# A nanobody against a geobacillin-26 family protein, swap by swap

A lone methionine sits in a loop at this binding site, among charged and polar residues and a partly hydrophobic stretch of helix. It belongs to the target, a geobacillin-26 family protein from Brevibacillus laterosporus. The binder was a 124-residue nanobody. All structures here were predicted, and the binding outcomes were computed from them rather than measured.

Target sequence: MEILEDNDSLRVVRVESENGITEATYDKMNHTIEFDDGIKTQVSIEDPEEQVQKEKDRQKRSTKNIVREAQDMYFGYYYVIDKSGGKKYWDVGNGKRGTYVKQTSRNKADLFHYEDKVDELLKAETLFAVNTTVSASSFIASVKGIKSSWGADRMVAFLTGAGFGMAAAVNGADVILAERKAARAFDVIMDGE

Starting nanobody: QVQLQESGGGLVQAGGSLRLSCAASGRTLRNYIVGWFRQAPGKEREFVAAIYWIVDITYDADSVKGRFAISRDNAKNTVYLQMNSLKPEDTAVYYCAAELFGITPNRPAEYDYWGQGTQVTVSS

Here is the predicted structure of the unmutated complex.
């Protein structure tokens, strides 16, 4: 992995793999990674300490009748399900964008799907965190080098080559795949308004 | 803020069993590590067991391995410590603790939220 550009607005990295050379551009302003095949991933990668502080600050705010809530460790995906007047309301977000919507028969399946993907992401992140001595910052930096067309085997090979142990590399690839699923589920909610 | 309340302590004869409960209120525990610690008179607070809620992964101190088991109940937002084959050396105040996004299970300083404690006394 080679850094070609690194300034206040972007970082460009070059990655050699068995399939050739890939360049990825991290947009620091929009928190996106764009790979040389044109695929773009929404990334809201924040310092893990900042994520903990943000969640602690959110929990200090009085919330009424929380039915269920969760937030992932690294990317900022969350849901908070409130109940008011016999109806459920969802506060959902990805660390950059969010919305507050009433649960209806039309959107219920999409909301539950998003909940499942945030839970899966949090599970994958937890397994990664307990199985690694590698810092969150090192993992996030390595994520920037992973091409969106890569399957799990290539991600594991890349992370292992970048200095992760095999267990951490496997768990790290699972985190990346779970984030992609959460991103798609979030986009479905936002497209439905 | 999450609030923790322990219960289930008491007096028990050596070889007996107790089950401690730690009920959480104010917040749900999906994002938390939850731990049990104990403190005997004149001693420092000692790690007993911990659980990562979302993945149900547990850790036990060597001194209680095979005798104590930590578990959780999603519906009740409660963590349990099942204590079997109790010894007089297990006599202590038992504390429940929790940490948002906690990674390190066995260090009291890593936990921000603590219950008030429940006394466990094991007689000879």
């Amino acid at each position: 992995m080679e850094i070609l550009e690194d300034n206040d607005s972007l970082r460009v990295v070059r990655v050699e793999s068995e399939n050739g050379i890939t360049e990825a551009t991290y947009d620091k302003m929009n928190h996106t990674i764009e790979f040389d095949d044109g695929i773009k991933t929404q990334v809201s990668i924040e310092d893990p300490e900042e994520q903990v502080q943000k969640e602690k600050d959110r929990q200090k705010r009085s919330t009424k009748n929380i039915v269920r809530e969760a937030q992932d460790m690294y990317f900022g995906y969350y849901y908070v399900i409130d109940k008011s007047g016999g109806k459920k309301y969802w506060d959902v977000g990805n660390g950059k964008r969010g919305t507050y919507v009433k649960q209806t028969s039309r959107n219920k399946a999409d909301l539950f799907h998003y909940e499942d993907k945030v839970d899966e992401l949090l599970k994958a992140e937890t397994l990664f965190a307990v199985n690694t001595t590698v810092s969150a910052s090192s993992f996030i930096a390595s994520v920037k080098g992973i091409k969106s067309s890569w399957g799990a085997d290539r991600m594991v090979a890349f992370l292992t080559g970048a200095g992760f142990g095999m267990a951490a590399a496997v768990n790290g690839a699972d985190v990346i795949l779970a984030e992609r699923k959460a991103a798609r589920a979030f986009d479905v909610i936002m497209d439905g308004e | 803020q999450v609030q923790l309340q322990e219960s289930g302590g008491g007096l028990v004869q050596a070889g007996g069993s107790l089950r401690l409960s730690c009920a959480a209120s104010g917040r749900t525990l999906r994002n938390y590590i939850v731990g049990w610690f104990r403190q005997a008179p004149g001693k420092e607070r000692e790690f007993v067991a911990a659980i990562y809620w979302i993945v149900d992964i547990t850790y036990d101190a060597d001194s209680v391995k095979g005798r104590f088991a930590i578990s959780r109940d999603n519906a009740k937002n409660t963590v349990y410590l099942q204590m079997n084959s109790l010894k007089p050396e297990d006599t202590a105040v038992y504390y429940c603790a929790a940490e948002l996004f906690g990674i390190t299970p066995n260090r009291p300083a890593e936990y921000d939220y603590w219950g008030q404690g429940t006394q466990v006394t094991v007689s000879s």

Numbering runs sequentially along each chain and follows no antibody scheme. In the starting model, the binder's CDR1 loop made mostly polar contacts, including with target Glu69, Gln71 and Asp119. CDR2 lay against the target helix spanning Leu122 to Val130, and CDR3 reached target Glu55, Lys56 and Met73. Each trial made one swap in the parent, the best design up to that point.

## 1. Tyr32Arg

Tyr32Arg was expected to weaken binding sharply. The CDR1 tyrosine had hydrogen-bonded to target Gln59, whereas the arginine variant could not be placed reliably on the target. A flexible, charged chain may be a poor substitute for the ring, but no dependable contacts remained to check this against.

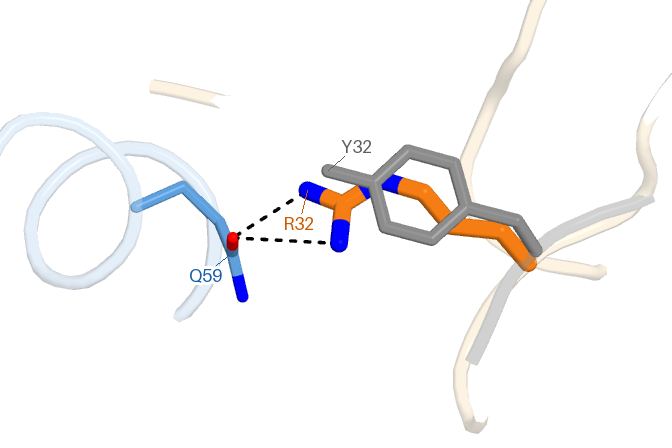
Tyr32Arg beside target Gln59, with the old side chain in gray, the new one in orange and target residues in blue. Only one of the repeated predictions is pictured each time, with dashes for its possible hydrogen bonds; the text goes by what most predictions agree on, which may be fewer bonds.

## 2. Leu100Phe

Predicted binding after Leu100Phe was better than the parent's. In CDR3, leucine had rested against target Glu55 and Lys56; phenylalanine kept Glu55 and reached Gln71. A flat ring can lie along a glutamine side chain, which may explain the gain.

Binder Arg30 also picked up target Ala70, and binder Ile54 picked up target Asp119. These changes came with the loss of binder Glu99's salt bridge to target Lys56 and binder Phe101's contact with target Val52. This variant became the parent.

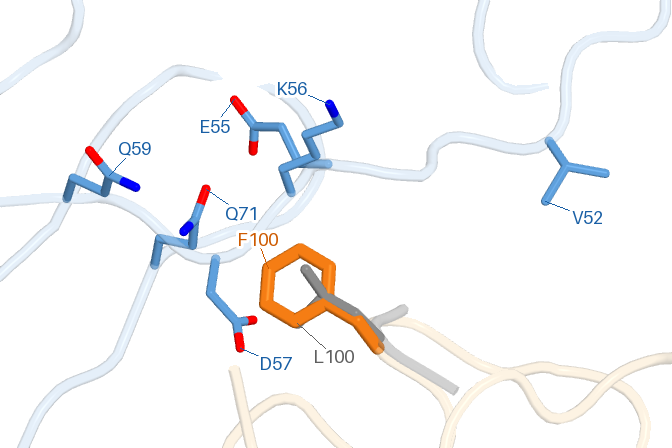
Leu100Phe with target Glu55, Lys56, Gln59 and Gln71.

## 3. Phe100Tyr

The Phe100Tyr variant seemed, in the prediction, to bind less strongly than the parent. Tyrosine leaned on target Gln59 instead of Glu55 and Gln71. Its hydroxyl found no hydrogen-bond partner on the target and may have pushed the ring out of place. Phenylalanine stayed.

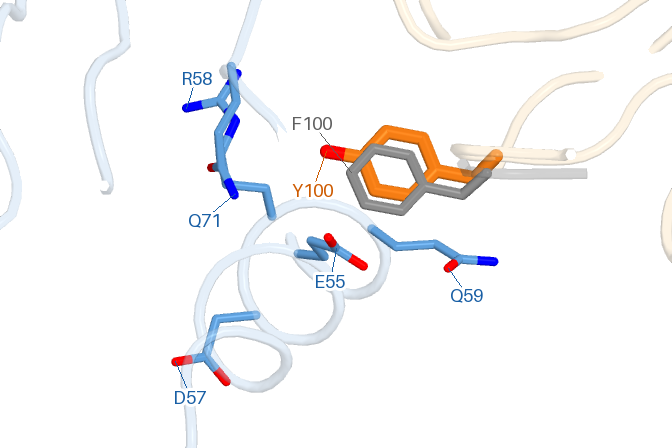
Phe100Tyr with target Glu55, Gln59 and Gln71.

## 4. Asp56Gly

With Asp56Gly, the computed verdict was that binding stayed about the same. Neither residue at this CDR2 position held a lasting contact with the target, so there was presumably little to lose. Binder Arg27 gained a hydrogen bond to the backbone of target Gln59, without evident benefit. The swap was not kept.

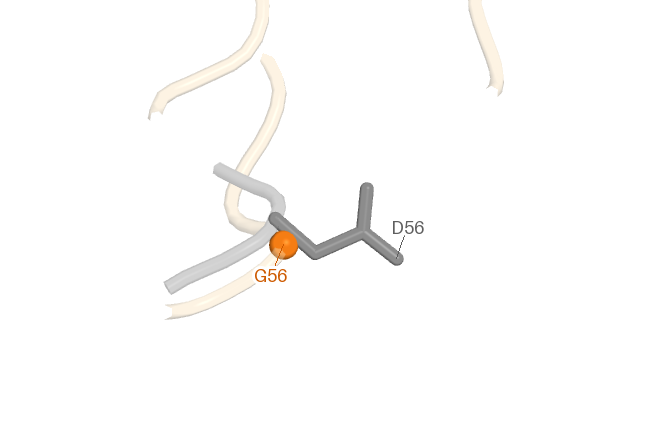
Asp56Gly, with no target residue near enough to be drawn.

## 5. Tyr52Arg

The predicted effect of Tyr52Arg was a large reduction in binding. The CDR2 tyrosine had covered target Thr126 and Val130, while arginine met only Val130. This uncharged patch of helix offers no salt bridge, so it probably could not repay the cost of drawing a charge out of water. The parent stood.

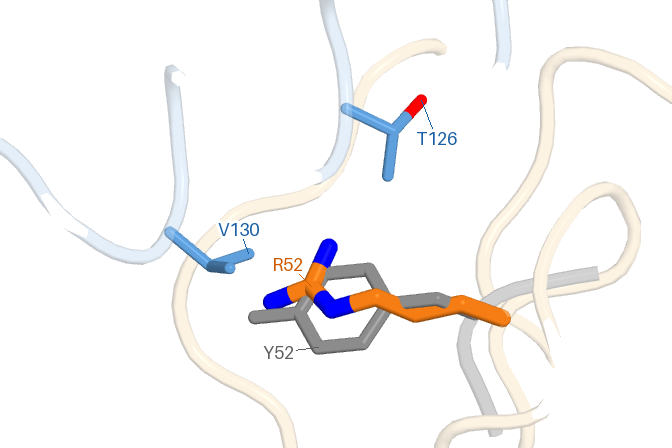
Tyr52Arg with target Thr126 and Val130.

## 6. Phe101Tyr

Phe101Tyr was expected to weaken binding greatly. The CDR3 phenylalanine had nestled against target Gln71, Asp72 and Met73. Tyrosine kept the Asp72 and Met73 contacts and hydrogen-bonded to the backbone of Gln71 and Asp72. Both it and binder Phe100 now touched target Lys56.

These additions do not explain the decline, though burying a hydroxyl may have cost more than the new bonds returned. The swap was discarded.

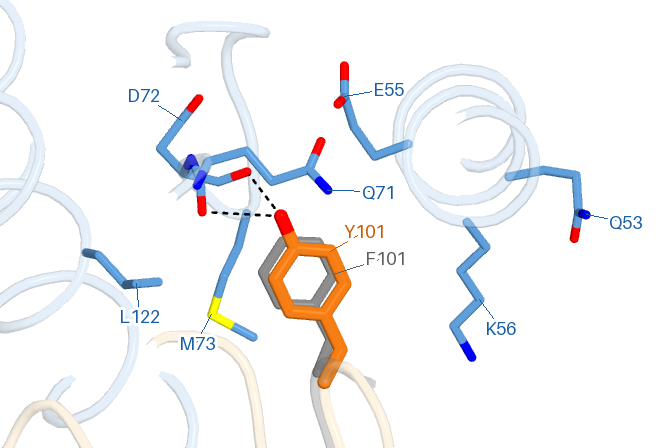
Phe101Tyr with target Lys56, Gln71, Asp72 and Met73.

## 7. Asn31Phe

Modelled binding after Asn31Phe was far worse than the parent's. The CDR1 asparagine had sat against target Gln71 and hydrogen-bonded to its backbone. With phenylalanine, no trustworthy arrangement of the complex emerged. The ring cannot make that bond and was probably too bulky for the space, so asparagine stayed.

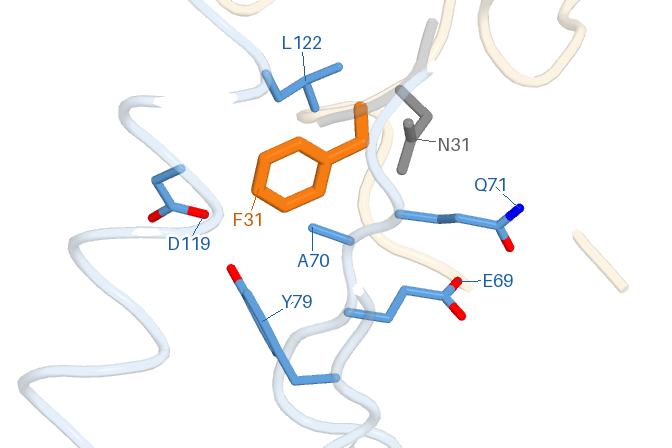
Asn31Phe with target Glu69, Ala70, Gln71 and Tyr79.

## 8. Arg30Ile

The Arg30Ile variant appeared, by computation, to bind about as strongly as the parent. The CDR1 arginine had formed a salt bridge with target Asp119 but also lay near the positive charge of target Arg68. Isoleucine dropped both interactions and preserved the contact with target Ala70. The lost attraction and the relieved repulsion may have cancelled. The parent was retained.

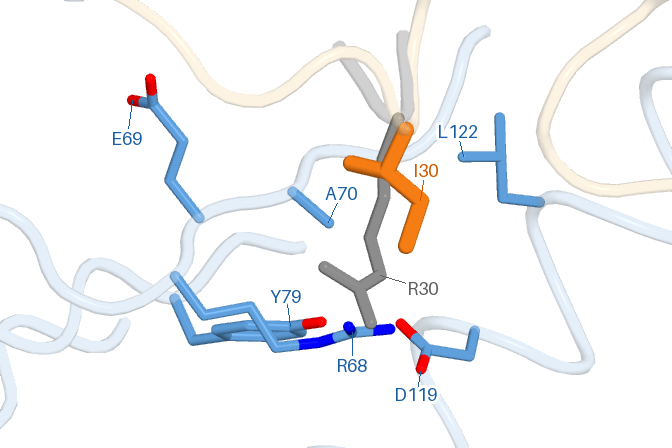
Arg30Ile with target Arg68, Ala70 and Asp119.

## 9. Phe101Ala

For Phe101Ala, the prediction was much poorer binding. Alanine only grazed target Met73, giving up the ring's contacts with Gln71 and Asp72, and binder Ile54 lost target Asp119. New contacts from the binder's framework Gln1 to target Lys60 and Arg61 did not compensate. Taken with the tyrosine result, this suggested that the spot needs a large side chain without a polar tip. Phenylalanine remained.

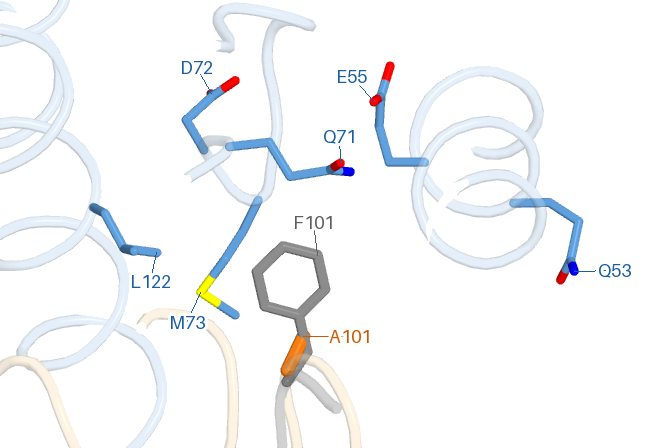
Phe101Ala with target Gln71, Asp72, Met73 and Leu122.

## 10. Ile54Glu

The computed effect of Ile54Glu was a steep fall in binding. The CDR2 isoleucine had fitted against target Asp119, Leu122, Lys123 and Thr126, but the glutamate variant had no convincing bound position. A carboxylate next to a leucine and an aspartate would plausibly be unwelcome, even with a lysine nearby. The swap was dropped.

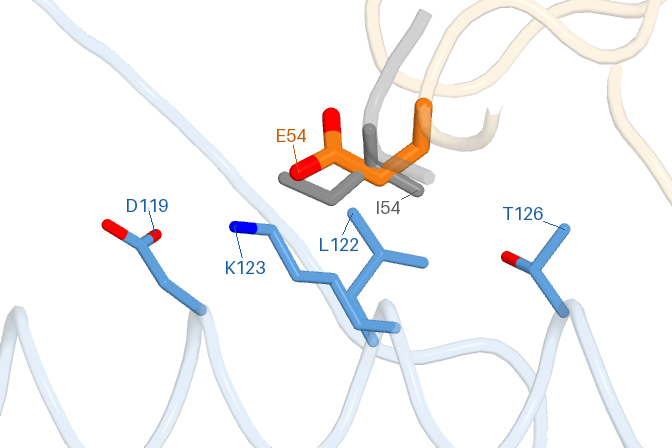
Ile54Glu with target Asp119, Leu122, Lys123 and Thr126.

## 11. Tyr52Ile

Tyr52Ile was expected to improve binding. Isoleucine merely brushed target Thr126 and Val130, where tyrosine had made fuller contact. The gains lay elsewhere: binder Thr28 hydrogen-bonded to target Glu69, and binder Ile103 settled against target Val130. A smaller side chain may have let the loops seat better, without the charge that arginine had brought. This variant became the parent.

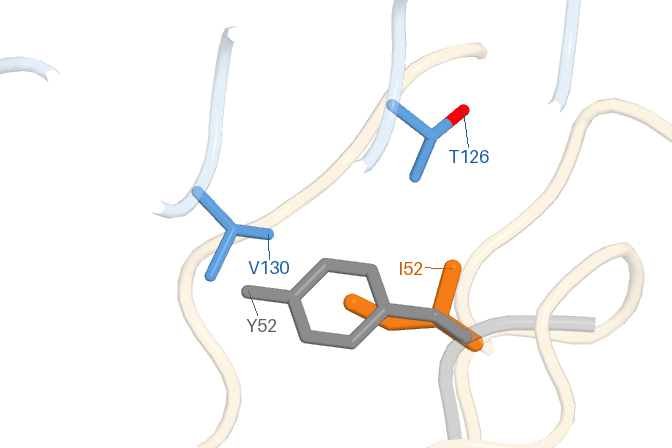
Tyr52Ile with target Thr126 and Val130.

## 12. Phe100Leu

Predicted binding after Phe100Leu was far below the parent's. In this parent, the ring lay against target Gln59 and Gln71, whereas the restored leucine touched Lys56 and Gln59. Binder Thr28 gained contact with target Glu69 and binder Arg30 moved away from target Arg68, but neither change made up the loss. As with tyrosine, the poorer variant lacked the Gln71 contact, suggesting that it mattered. Phenylalanine was kept.

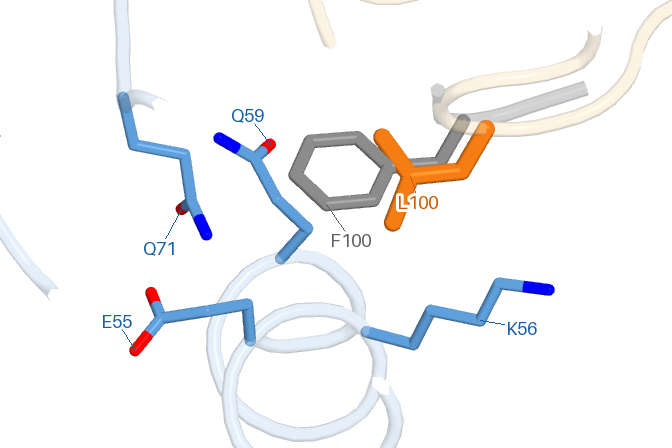
Phe100Leu with target Lys56, Gln59 and Gln71.

## 13. Tyr59Asp

In the model, the Tyr59Asp variant seemed to bind less strongly than the parent. This CDR2 tyrosine had only skimmed target Val130, and aspartate made no consistent contact. So light a touch hardly explains the drop, although a charge may be ill suited to this hydrophobic edge. Tyrosine stayed.

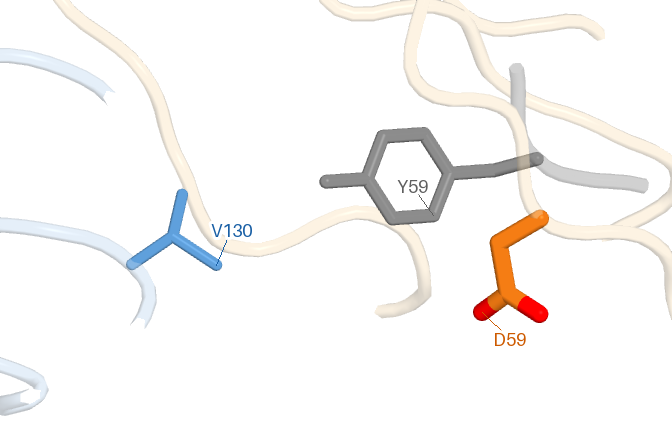
Tyr59Asp with target Val130.

## 14. Ile54Leu

Ile54Leu came out with much weaker predicted binding. Leucine kept target Leu122 and Lys123 but lost Thr126. In CDR1, binder Thr28 lost its hydrogen bonds to target Glu69, and binder Arg30 drew away from target Arg68. Leucine and isoleucine are similarly hydrophobic but branch at different carbons, so shape probably mattered here as well as polarity. Isoleucine was retained.

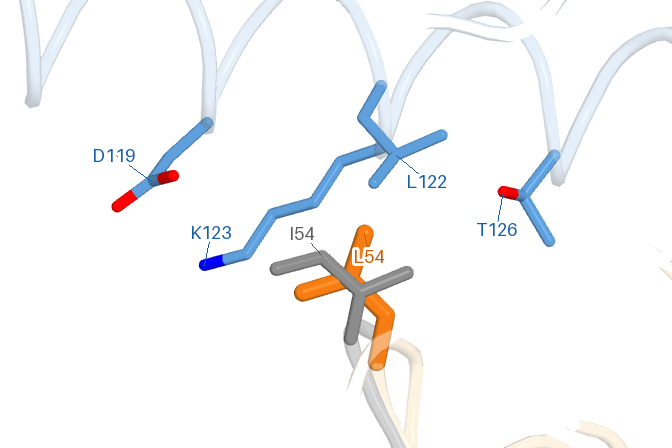
Ile54Leu with target Leu122, Lys123 and Thr126.

## 15. Tyr32Leu

The modelled effect of Tyr32Leu was a large loss of binding. In this parent Tyr32 had no persistent target contact, and leucine made none either. Yet binder Thr28 lost its hydrogen bonds to target Glu69, and binder Phe100 lost target Gln71. Binder Arg27 newly touched target Glu69, and Thr28 touched target Arg68. Together with the arginine result, this suggested that the tyrosine supports the neighbouring loops. The swap was not kept.

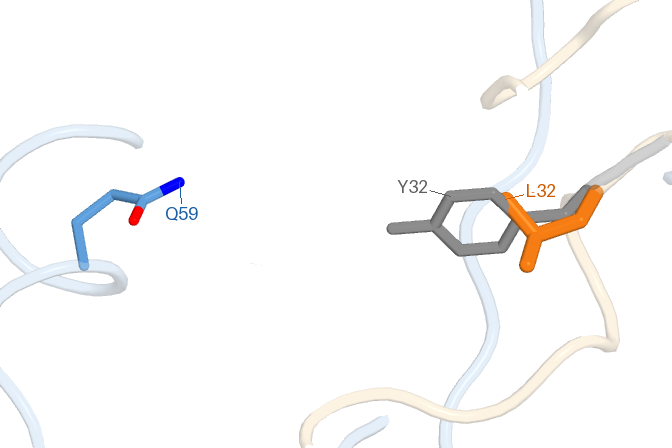
Tyr32Leu with target Gln59.

## The resulting design

The best design overall was Tyr52Ile/Leu100Phe. It was predicted to bind far better than the starting nanobody, with a confidently modelled interface.

Final nanobody: QVQLQESGGGLVQAGGSLRLSCAASGRTLRNYIVGWFRQAPGKEREFVAAIIWIVDITYDADSVKGRFAISRDNAKNTVYLQMNSLKPEDTAVYYCAAEFFGITPNRPAEYDYWGQGTQVTVSS

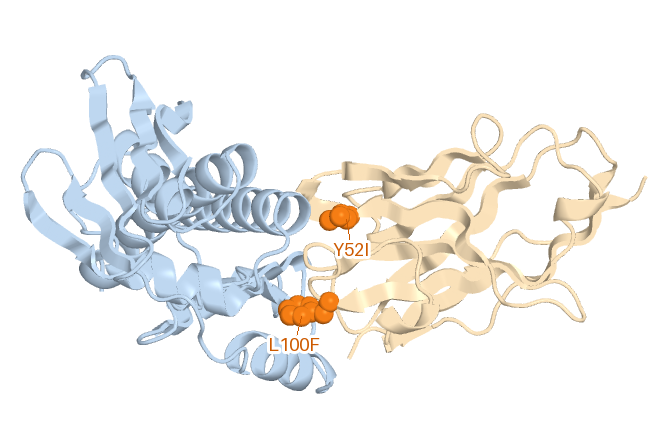
The whole final complex, with the target in pale blue, the binder in pale orange and the side chains that differ from the start as orange spheres.

## What this target wants from a binder

In CDR3, the predictions favor phenylalanine at both 100 and 101. The first ring lies against target Gln59 and Gln71, and the second against target Gln71, Asp72, Met73 and Leu122. Both smaller side chains and added hydroxyls were disfavored.

Along the target helix, they favor branched, nonpolar binder residues: specifically isoleucine at 54, against target Leu122, Lys123 and Thr126, and isoleucine over tyrosine at 52. Binder Val55 and Ile103 extend this surface, though neither was varied.

In CDR1, the favored design has a small polar residue, Asn31, bonding to the target backbone at Gln71, with Tyr32 as a likely support. Binder Arg27 and Thr28, also never varied, hold target Glu69. Binder positions 30 and 56 each tolerated the swap tried.

The predictions argue against the charges tried at binder positions 32, 52, 54 and 59, against a bulky ring at 31, and against treating leucine as interchangeable with isoleucine at 54.